The target was the DUF218 domain-containing protein from Granulibacter bethesdensis.

Target sequence: MTHPSPRPGQRPCIVIFGAAVHPGGIPSPTLRRRVEAAHALGQTIPDVLFMPTGGVGRHGPAEAEIMRRLLLTLGVSDAAILMEPTGTDTLSSAKAVAALLREDGACHAPVFVATSRYHMGRCVTLLRLAGIAASAGIAPDFRASGEWKWWLRDWLAWPYDVMLMTVWRLNQLMTCSRHSTTG

Starting minibinder sequence: MSIDFDAFKKDPDYQKIADIFDDPNADGDGKSRQDAERAVNFLLFLASLSGDPGVVKSVLKTFADLVEKLKQ

Modelled complex:
């Protein structure tokens, strides 16, 4: 008997946004902290699905794969993990996660975001614009030296991402509407 | 005014700003050049509302100089 689908969108989900992978496939401290926080939240949620998202950055393997390995080490069953290993930036990760969550129809279950505090607002906003009722789940309790640059980046990128995602979502809905009109 | 983002990516001031947001050695989210470039592209978009390419270049220079000072 084949392994059943992880049922994305039909069980509570924690979406974990990636961070840098160092040479040799070594998770950055930020990446490790995000996974550990997500795992801690997941222990409080029955039947949770972990969705690490992030593709290959400067160094392989994909961020999602490294996060999966960390989750397995923490004792999470592989059946409770669904990777999104293609996202090359926050916007593309949000799009790809939204597609996975709707693979078997409408997303009915709660979706929580696990990421750093400076990144939470942009991640939640982009998932919501992609049509997912996402909410802030957990952020690691840590303040990095030089964190101001990540706050600045997110403040600058946020409005532009919102604009791009809104256009993309409207175009997607218009395309879907066009196909539903049959003669 | 439409922005040719590919042309502006060749500007050294553009790259200086993007570099601060794409630092894989910093303890943070410095993993994606595309995320860094998104931030700079928003600056370009705002500057382009002036309709004057000289203003766009001036904004890039100003932010690049600021970023260089903050690295100190």
């Amino acid at each position: 008997m084949t392994h059943p689908s992880p049922r994305p969108g039909q069980r509570p989900c924690i979406v974990i946004f990636g961070a840098a992978v160092h040479p040799g496939g070594i998770p950055s401290p930020t990446l490790r902290r995000r996974v550990e926080a997500a795992h801690a939240l997941g222990q409080t949620i029955p039947d949770v699905l972990f969705m690490p998202t992030g593709g290959v950055g400067r160094h392989g393997p994909a961020e999602a794969e490294i996060m999966r390995r960390l989750l397995l080490t923490l004792g999470v069953s592989d059946a409770a993990i669904l990777m999104e290993p293609t996202g090359t930036d926050t916007l593309s990760s949000a799009k790809a996660v939204a597609a996975l969550l709707r693979e078997d129809g409408a997303c009915h279950a709660p979706v929580f975001v696990a990421t750093s505090r400076y990144h939470m607002g942009r991640c939640v906003t982009l998932l919501r614009l992609a049509g997912i009722a996402a909410s802030a789940g957990i952020a690691p309790d840590f303040r990095a030296s030089g964190e101001w640059k990540w706050w600045l980046r997110d403040w600058l990128a946020w409005p532009y991402d919102v604009m791009l995602m809104t256009v993309w979502r409207l175009n997607q809905l218009m395309t879907c509407s066009r196909h539903s009109t049959t003669g | 005014m439409s922005i040719d983002f590919d042309a502006f990516k060749k500007d050294p001031d553009y790259q200086k700003i993007a570099d601060i947001f794409d630092d894989p050695n910093a303890d943070g989210d410095g993993k994606s050049r595309q995320d860094a470039e998104r931030a700079v592209n928003f600056l370009l978009f705002l500057a382009s509302l002036s309709g004057d390419p000289g203003v766009v270049k001036s904004v890039l220079k100003t932010f690049a100089d600021l970023v260089e000072k903050l690295k100190q």

All structures and binding outcomes described here were computed, and none was measured in an experiment.

The first mutant combined F21Y and K31Y. Binder Phe21, in helix 2, had packed against target Lys149, Leu152, Arg153 and Leu156. Binder Lys31, in the loop before helix 3, had rested on target Ala19 and Ala20 and formed a salt bridge with target Glu63. Predicted binding was far weaker than for the starting design, and both substitutions were discarded. No reliable binding mode emerged. The mutant had added a hydroxyl at a packed site and removed a charge pair, and this comparison alone could not separate the effects.

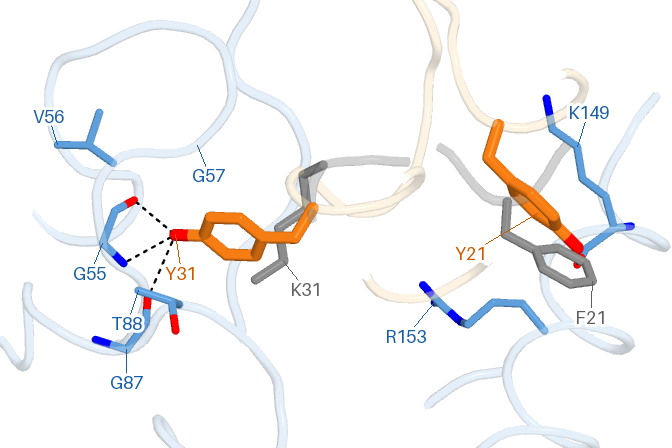
F21Y and K31Y are shown with target residues including Gly55, Val56, Thr88, Lys149 and Arg153, with old side chains in gray, new ones in orange and target residues in blue. Throughout, dashed lines are the polar contacts of just the one model drawn; a bond that most other predictions lack is treated as absent in the text.

A36S and A39M were introduced together in helix 3 of the starting design. Binder Ala36 had only grazed target Arg153, whereas binder Ala39 had sat against target Arg153 and Leu156. The predicted effect was strongly negative, and neither was kept. The binder could not be placed on the target with confidence. Methionine may have been too long for a space that suited a methyl group, although the polar serine could also have contributed.

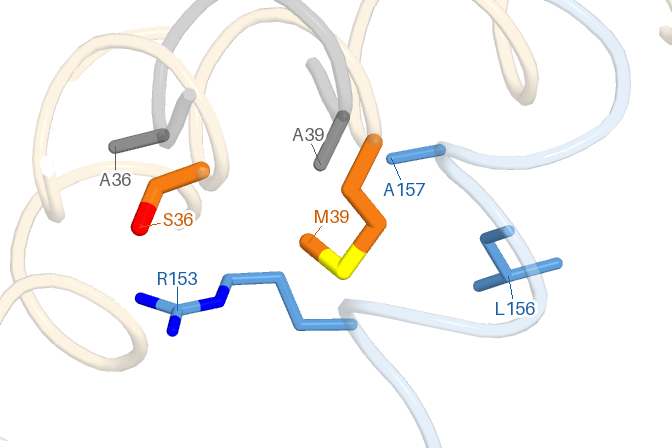
A36S and A39M are shown with target Arg153, Leu156 and Ala157.

The next mutant carried F5L and P24A. Binder Phe5, in helix 1, had packed against target Tyr160. Binder Pro24, in the loop, had lain against target Arg58 and hydrogen-bonded through its backbone to target His22. The pair was predicted to impair binding and was dropped. Leu5 had no consistent contact with the target, and Ala24 only brushed His22 and Arg58. Among other shifts, binder Lys31 lost its salt bridge to target Glu63, while binder Phe63 gained contact with target Leu156. Losing the rigid proline may have loosened the loop, but the lost aromatic contact was another possible cause.

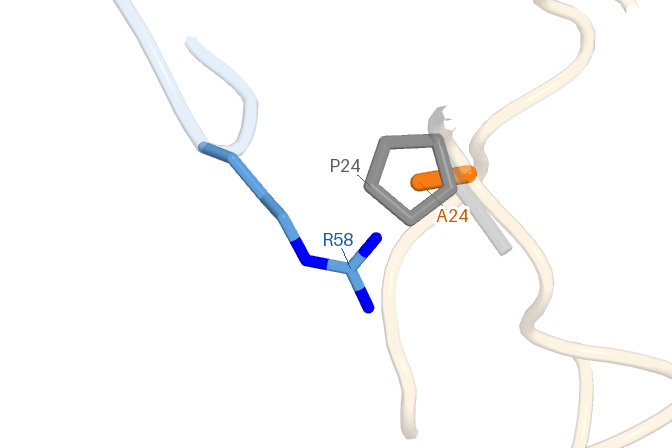
P24A is shown with target Arg58.

F21D was then paired with D29N. Binder Phe21 had covered the target patch around Leu152 and Leu156. Binder Asp29, in the loop, had formed salt bridges with target Arg34 and Arg153 and hydrogen bonds with target Tyr118, His119 and Arg153. This mutant was predicted to bind much more weakly, so the starting design was retained. Its modelled complex was too uncertain to interpret. Placing a carboxylate against leucines and neutralizing an aspartate between arginines were both plausible liabilities.

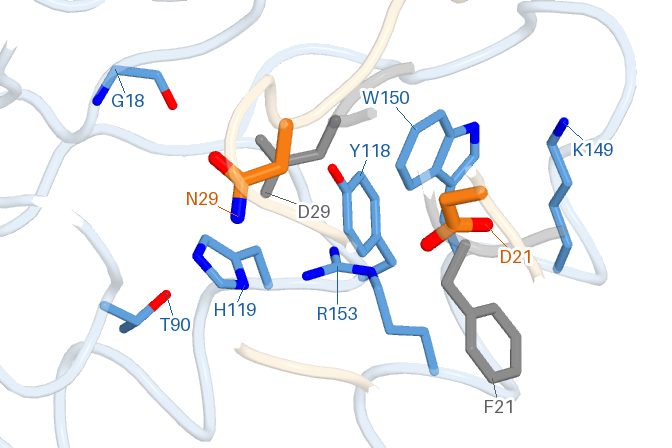
F21D and D29N are shown with target residues including Tyr118, His119, Lys149, Trp150 and Arg153.

F21Y was also tested alone, adding only a hydroxyl to the binder ring that had contacted target Lys149, Leu152, Arg153 and Leu156. The substitution was predicted to be very harmful and was rejected. Again there was no dependable placement of the binder. F21Y was therefore sufficient to account for the first mutant's result, leaving the effect of K31Y unknown. The site probably had little tolerance for a buried polar group, which would also fit the result with aspartate.

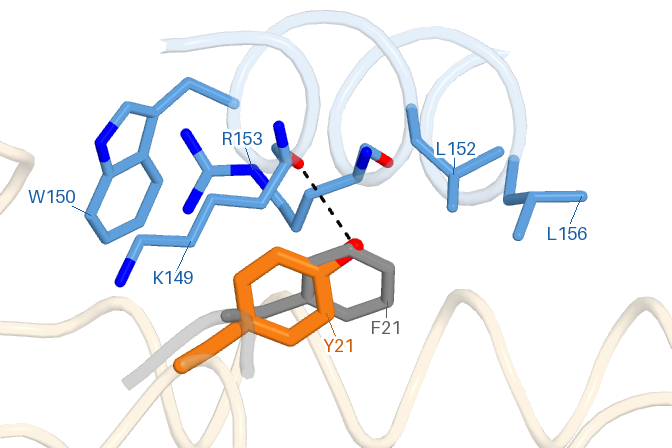
F21Y is shown with target Lys149, Trp150, Leu152, Arg153 and Leu156.

Another helix 3 mutant combined A39V and F42V. Binder Ala39 had contacted target Arg153 and Leu156, and binder Phe42 had packed against target Leu156, Pro159 and Tyr160. Predicted binding was far weaker, and both valines were discarded. No credible complex was obtained. Valine could have crowded position 39, as methionine may have done, while leaving a gap at position 42. Its branched side chain is also less favorable in a helix. Neither substitution was examined separately.

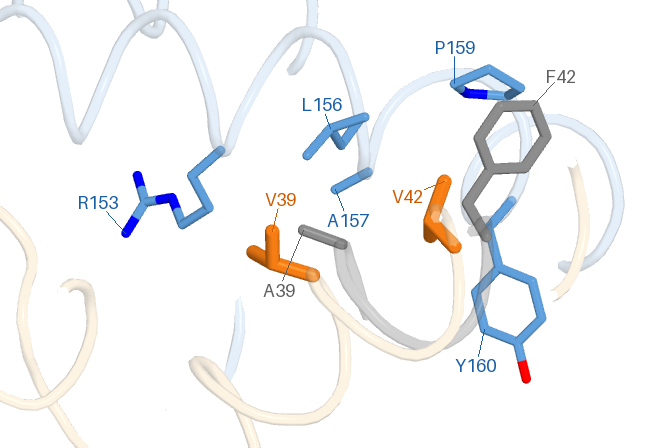
A39V and F42V are shown with target Arg153, Leu156, Ala157, Pro159 and Tyr160.

R38A shortened a helix 3 side chain of the binder that had formed salt bridges with target Asp89 and Asp161 and packed against target Ala157, Tyr160 and Leu164. It was predicted to improve binding, and this mutant became the best design so far. Ala38 kept only the contacts with Ala157 and Tyr160. The salt bridges had evidently been dispensable in the model. Fitting and partly burying a long, charged side chain here may have cost more than they returned, and alanine may have let the helix settle more comfortably.

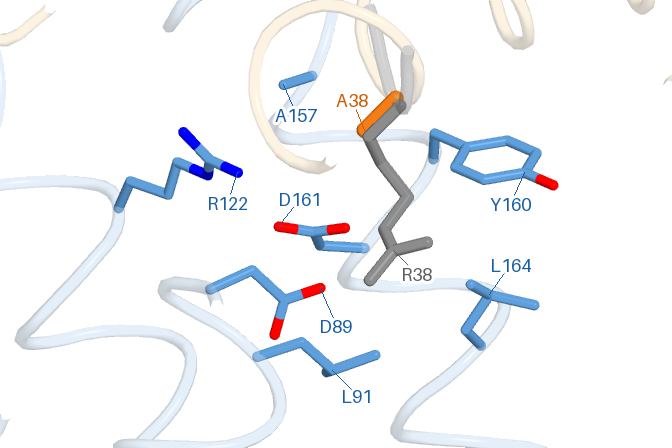
R38A is shown with target Asp89, Leu91, Arg122, Ala157, Tyr160, Asp161 and Leu164.

On the R38A background, L70S replaced a leucine in binder helix 4 that had packed against target Trp148. The predicted effect was essentially neutral, and the substitution was not adopted. Ser70 made no persistent target contact. In the loop, binder Lys31 gained contact with target Gly18, and binder Asp27 lost a hydrogen bond to the backbone of target Thr30. The contact with Trp148 appeared to be peripheral and to contribute little.

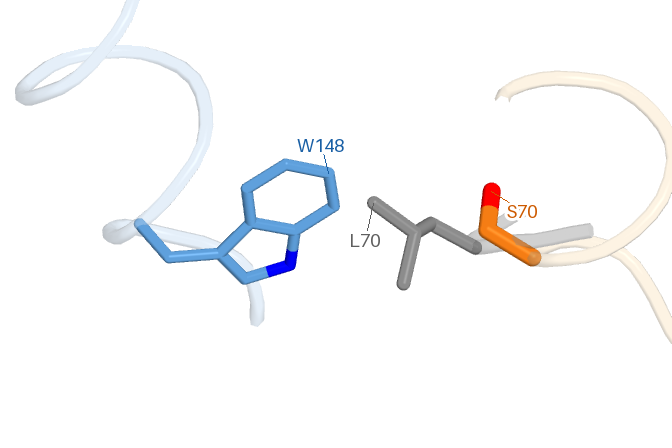
L70S is shown with target Trp148.

A26S and T62N were next added to the R38A design. Binder Ala26, in the loop, had made only marginal contact with target Lys149 and Trp150, and binder Thr62, in helix 4, had not consistently reached the target. Predicted binding was stronger, and both substitutions were carried forward. Ser26 packed against Trp150, while Asn62 remained out of contact. The loop's hydrogen bonds also rearranged: some links to target Thr30 were lost, but backbone-to-backbone bonds formed from binder Asp27 to target Thr30 and from binder Gly28 to target Ala20. A better-seated loop was a plausible explanation, though the gain could not be assigned to either substitution alone.

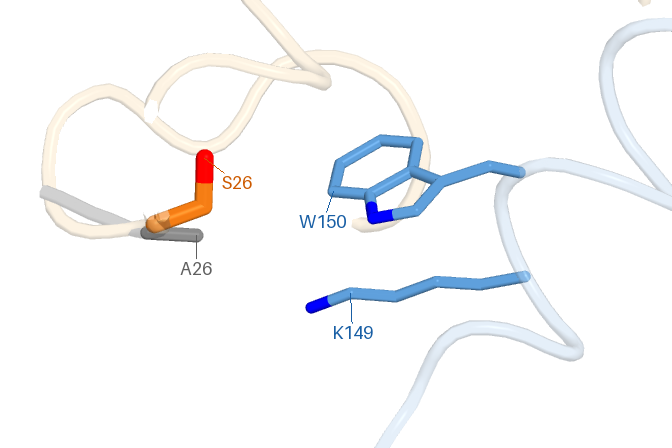
A26S is shown with target Lys149 and Trp150.

The following mutant added A38N and N41D to the best design so far. In helix 3, binder Ala38 had contacted target Ala157 and Tyr160, and binder Asn41 had also lain against Tyr160. The combination was predicted to be harmful and was set aside. Asn38 hydrogen-bonded to target Asp89 but lost the alanine's packing, while Asp41 stayed against Tyr160. Asparagine may have fitted less well than alanine, or the added negative charge may have been unfavorable near a surface bearing target Asp89 and Asp161.

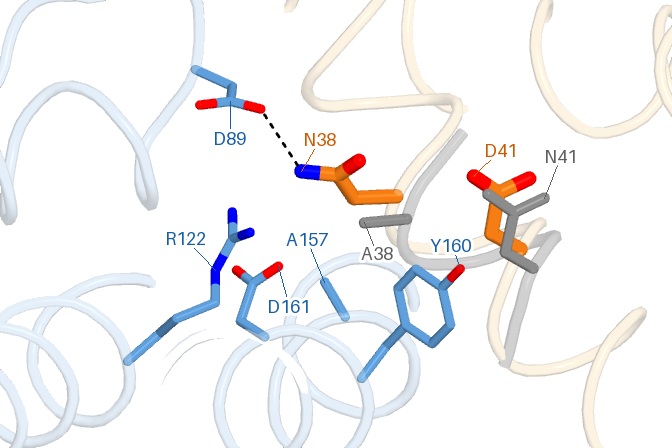
A38N and N41D are shown with target Asp89, Arg122, Ala157, Tyr160 and Asp161.

A38F, tested alone, put an aromatic ring in place of the binder methyl group that had touched target Ala157 and Tyr160. Its predicted effect was negative, and Ala38 was retained. Phe38 packed against target Asp89, Leu91, Tyr160 and Leu164, but no longer against Ala157. Broader contact thus brought no predicted benefit. Designs with arginine, asparagine or phenylalanine here all fared worse than their alanine counterparts, suggesting that small size mattered more than charge or hydrophobicity.

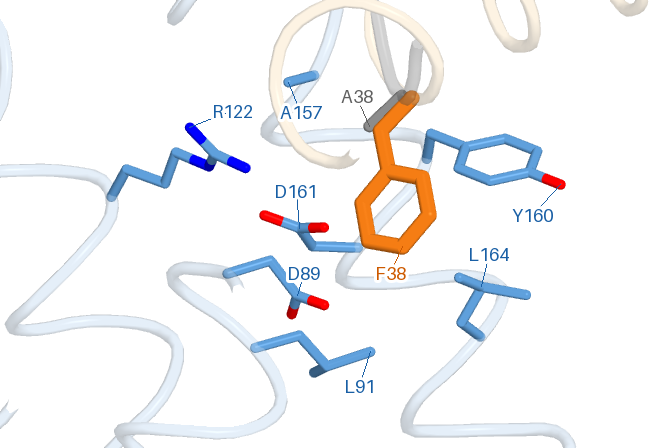
A38F is shown with target Asp89, Leu91, Arg122, Ala157, Tyr160, Asp161 and Leu164.

L70K placed a charged residue in binder helix 4, where leucine had rested on target Trp148. It was predicted to be harmless but offered no clear gain, so leucine stayed. Lys70 still packed against Trp148, presumably through its aliphatic stem, and binder Phe63 gained contact with target Leu152. Together with L70S, this suggested a tolerant position at the edge of the interface.

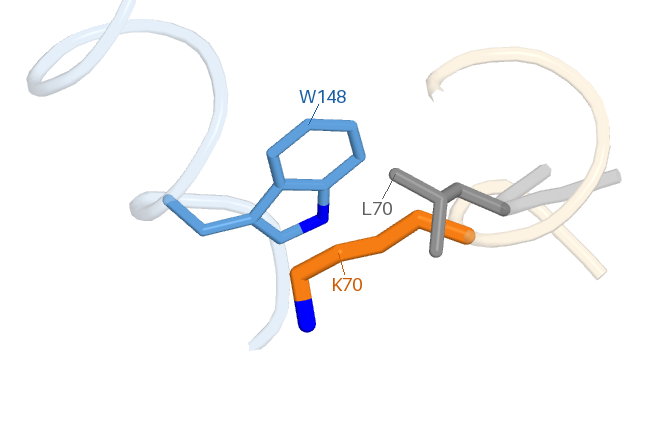
L70K is shown with target Trp148.

Q34R altered a residue near the start of binder helix 3, where glutamine had packed against target Asp89. The substitution was predicted to be helpful and joined R38A, A26S and T62N in the best design so far. Arg34 kept the Asp89 contact, reached target Leu91 and formed a salt bridge with target Asp161. The backbone of binder Asp27 also gained a hydrogen bond to target Ser28. A positive charge probably suited this acidic patch, especially with binder Asp35 close to both target aspartates. Arginine seemed to reach the patch more comfortably from position 34 than from position 38, one turn along the helix.

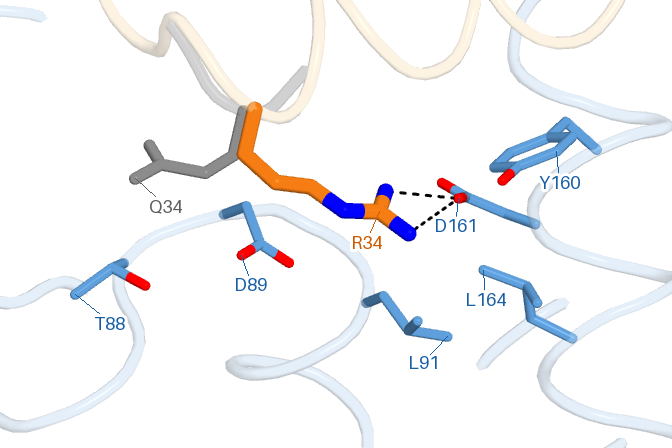
Q34R is shown with target Thr88, Asp89, Leu91, Tyr160, Asp161 and Leu164.

F45M replaced a phenylalanine farther along binder helix 3 that had packed against target Met163. Predicted binding was about the same, and Phe45 was kept. Met45 maintained the contact with Met163, so a flexible hydrophobic side chain apparently served as well as an aromatic ring.

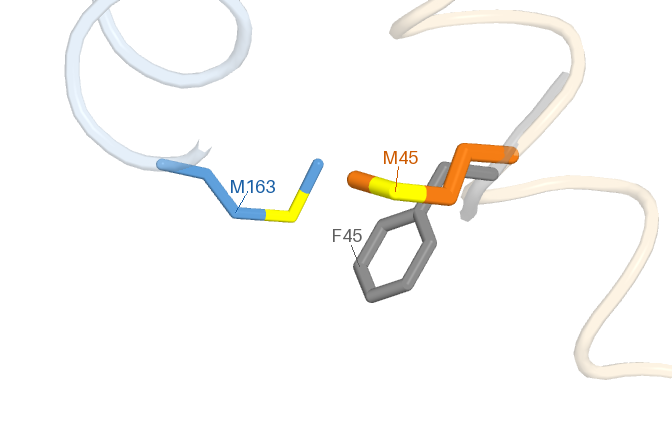
F45M is shown with target Met163.

K16R exchanged one basic residue for another in binder helix 2, where lysine had made no regular contact with the target. There was no appreciable change in predicted binding, and the substitution was not taken forward. Arg16 also stayed clear of the target. Loop contacts nevertheless shifted: binder Asp29 regained salt bridges with target Arg34 and Arg153, while binder Ser26 left target Trp150 and binder Asp27 changed its hydrogen bonding. These shifts may have reflected alternative loop arrangements of similar quality.

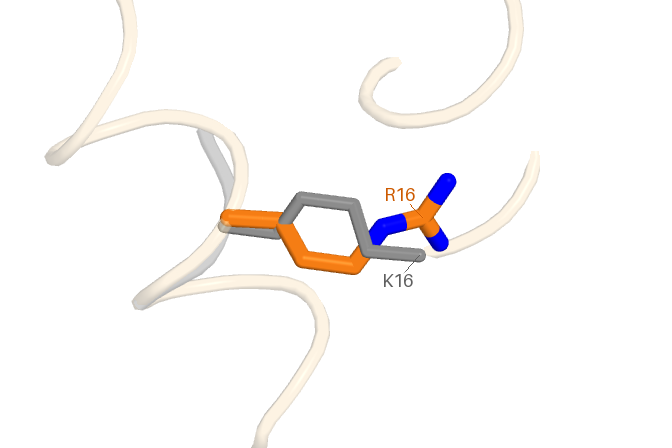
K16R is shown with no target residue close enough to be drawn.

V40A trimmed a residue in binder helix 3 that had lacked any sustained target contact. It was predicted to impair binding, and Val40 was retained. Ala40 did not engage the target either. Among the indirect changes, binder Ile20 moved from target Lys149 to Trp148, and binder Ser26 lost contact with target Trp150. The contacts did not clearly explain the result, although valine may have supported the binder's own core.

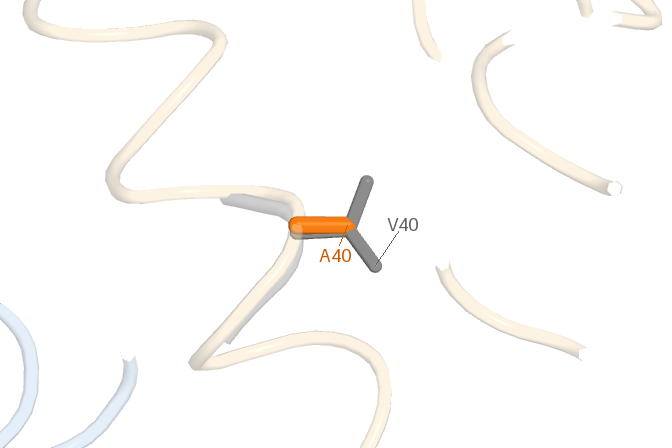
V40A is shown with no target residue close enough to be drawn.

The best design overall carried A26S, Q34R, R38A and T62N. Its predicted binding was far stronger than that of the starting design, and its interface was modelled with confidence.

Final sequence: MSIDFDAFKKDPDYQKIADIFDDPNSDGDGKSRRDAEAAVNFLLFLASLSGDPGVVKSVLKNFADLVEKLKQ

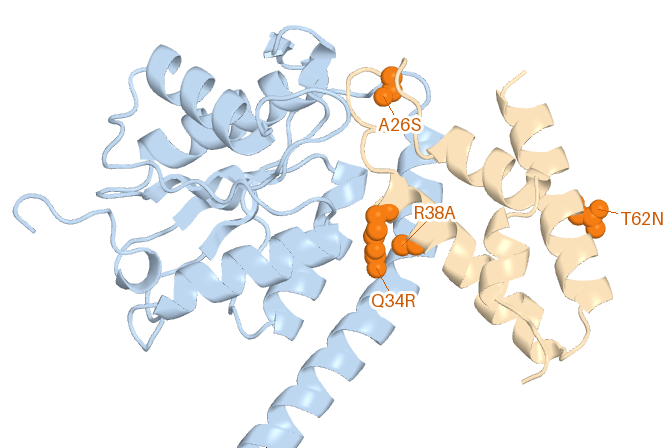
The final complex is shown with the target in pale blue, the binder in pale orange and the side chains that differ from the start as orange spheres.

Taken together, the predictions favored close, nonpolar packing along the target helix bearing Leu152, Arg153, Leu156, Ala157 and Tyr160. This meant phenylalanine at binder position 21, where even an added hydroxyl was poorly tolerated, and a small residue, alanine, at position 38. Ala39 and Phe42 also appeared worth preserving, although they were changed only in double mutants. Beside this surface, the predictions favored arginine at binder position 34, pairing with target Asp161, while binder Asp35 bridged to target Arg122.

The favored binder loop retained Pro24 and supplied complementary charges, with Asp22 facing target Arg58, Asp23 facing target Lys149, Asp27 facing target Arg33 and Lys31 facing target Glu63. Binder Asp29 hydrogen-bonded to target Thr30, Tyr118 and Trp150, and binder Ser26, introduced together with Asn62, rested on Trp150. None of these loop residues was tested in isolation. Binder positions 16, 45 and 70 tolerated the replacements tried. The predictions argued against polar groups at position 21, larger side chains at position 38 and probably 39, and trimming Val40, even though it lay outside the interface.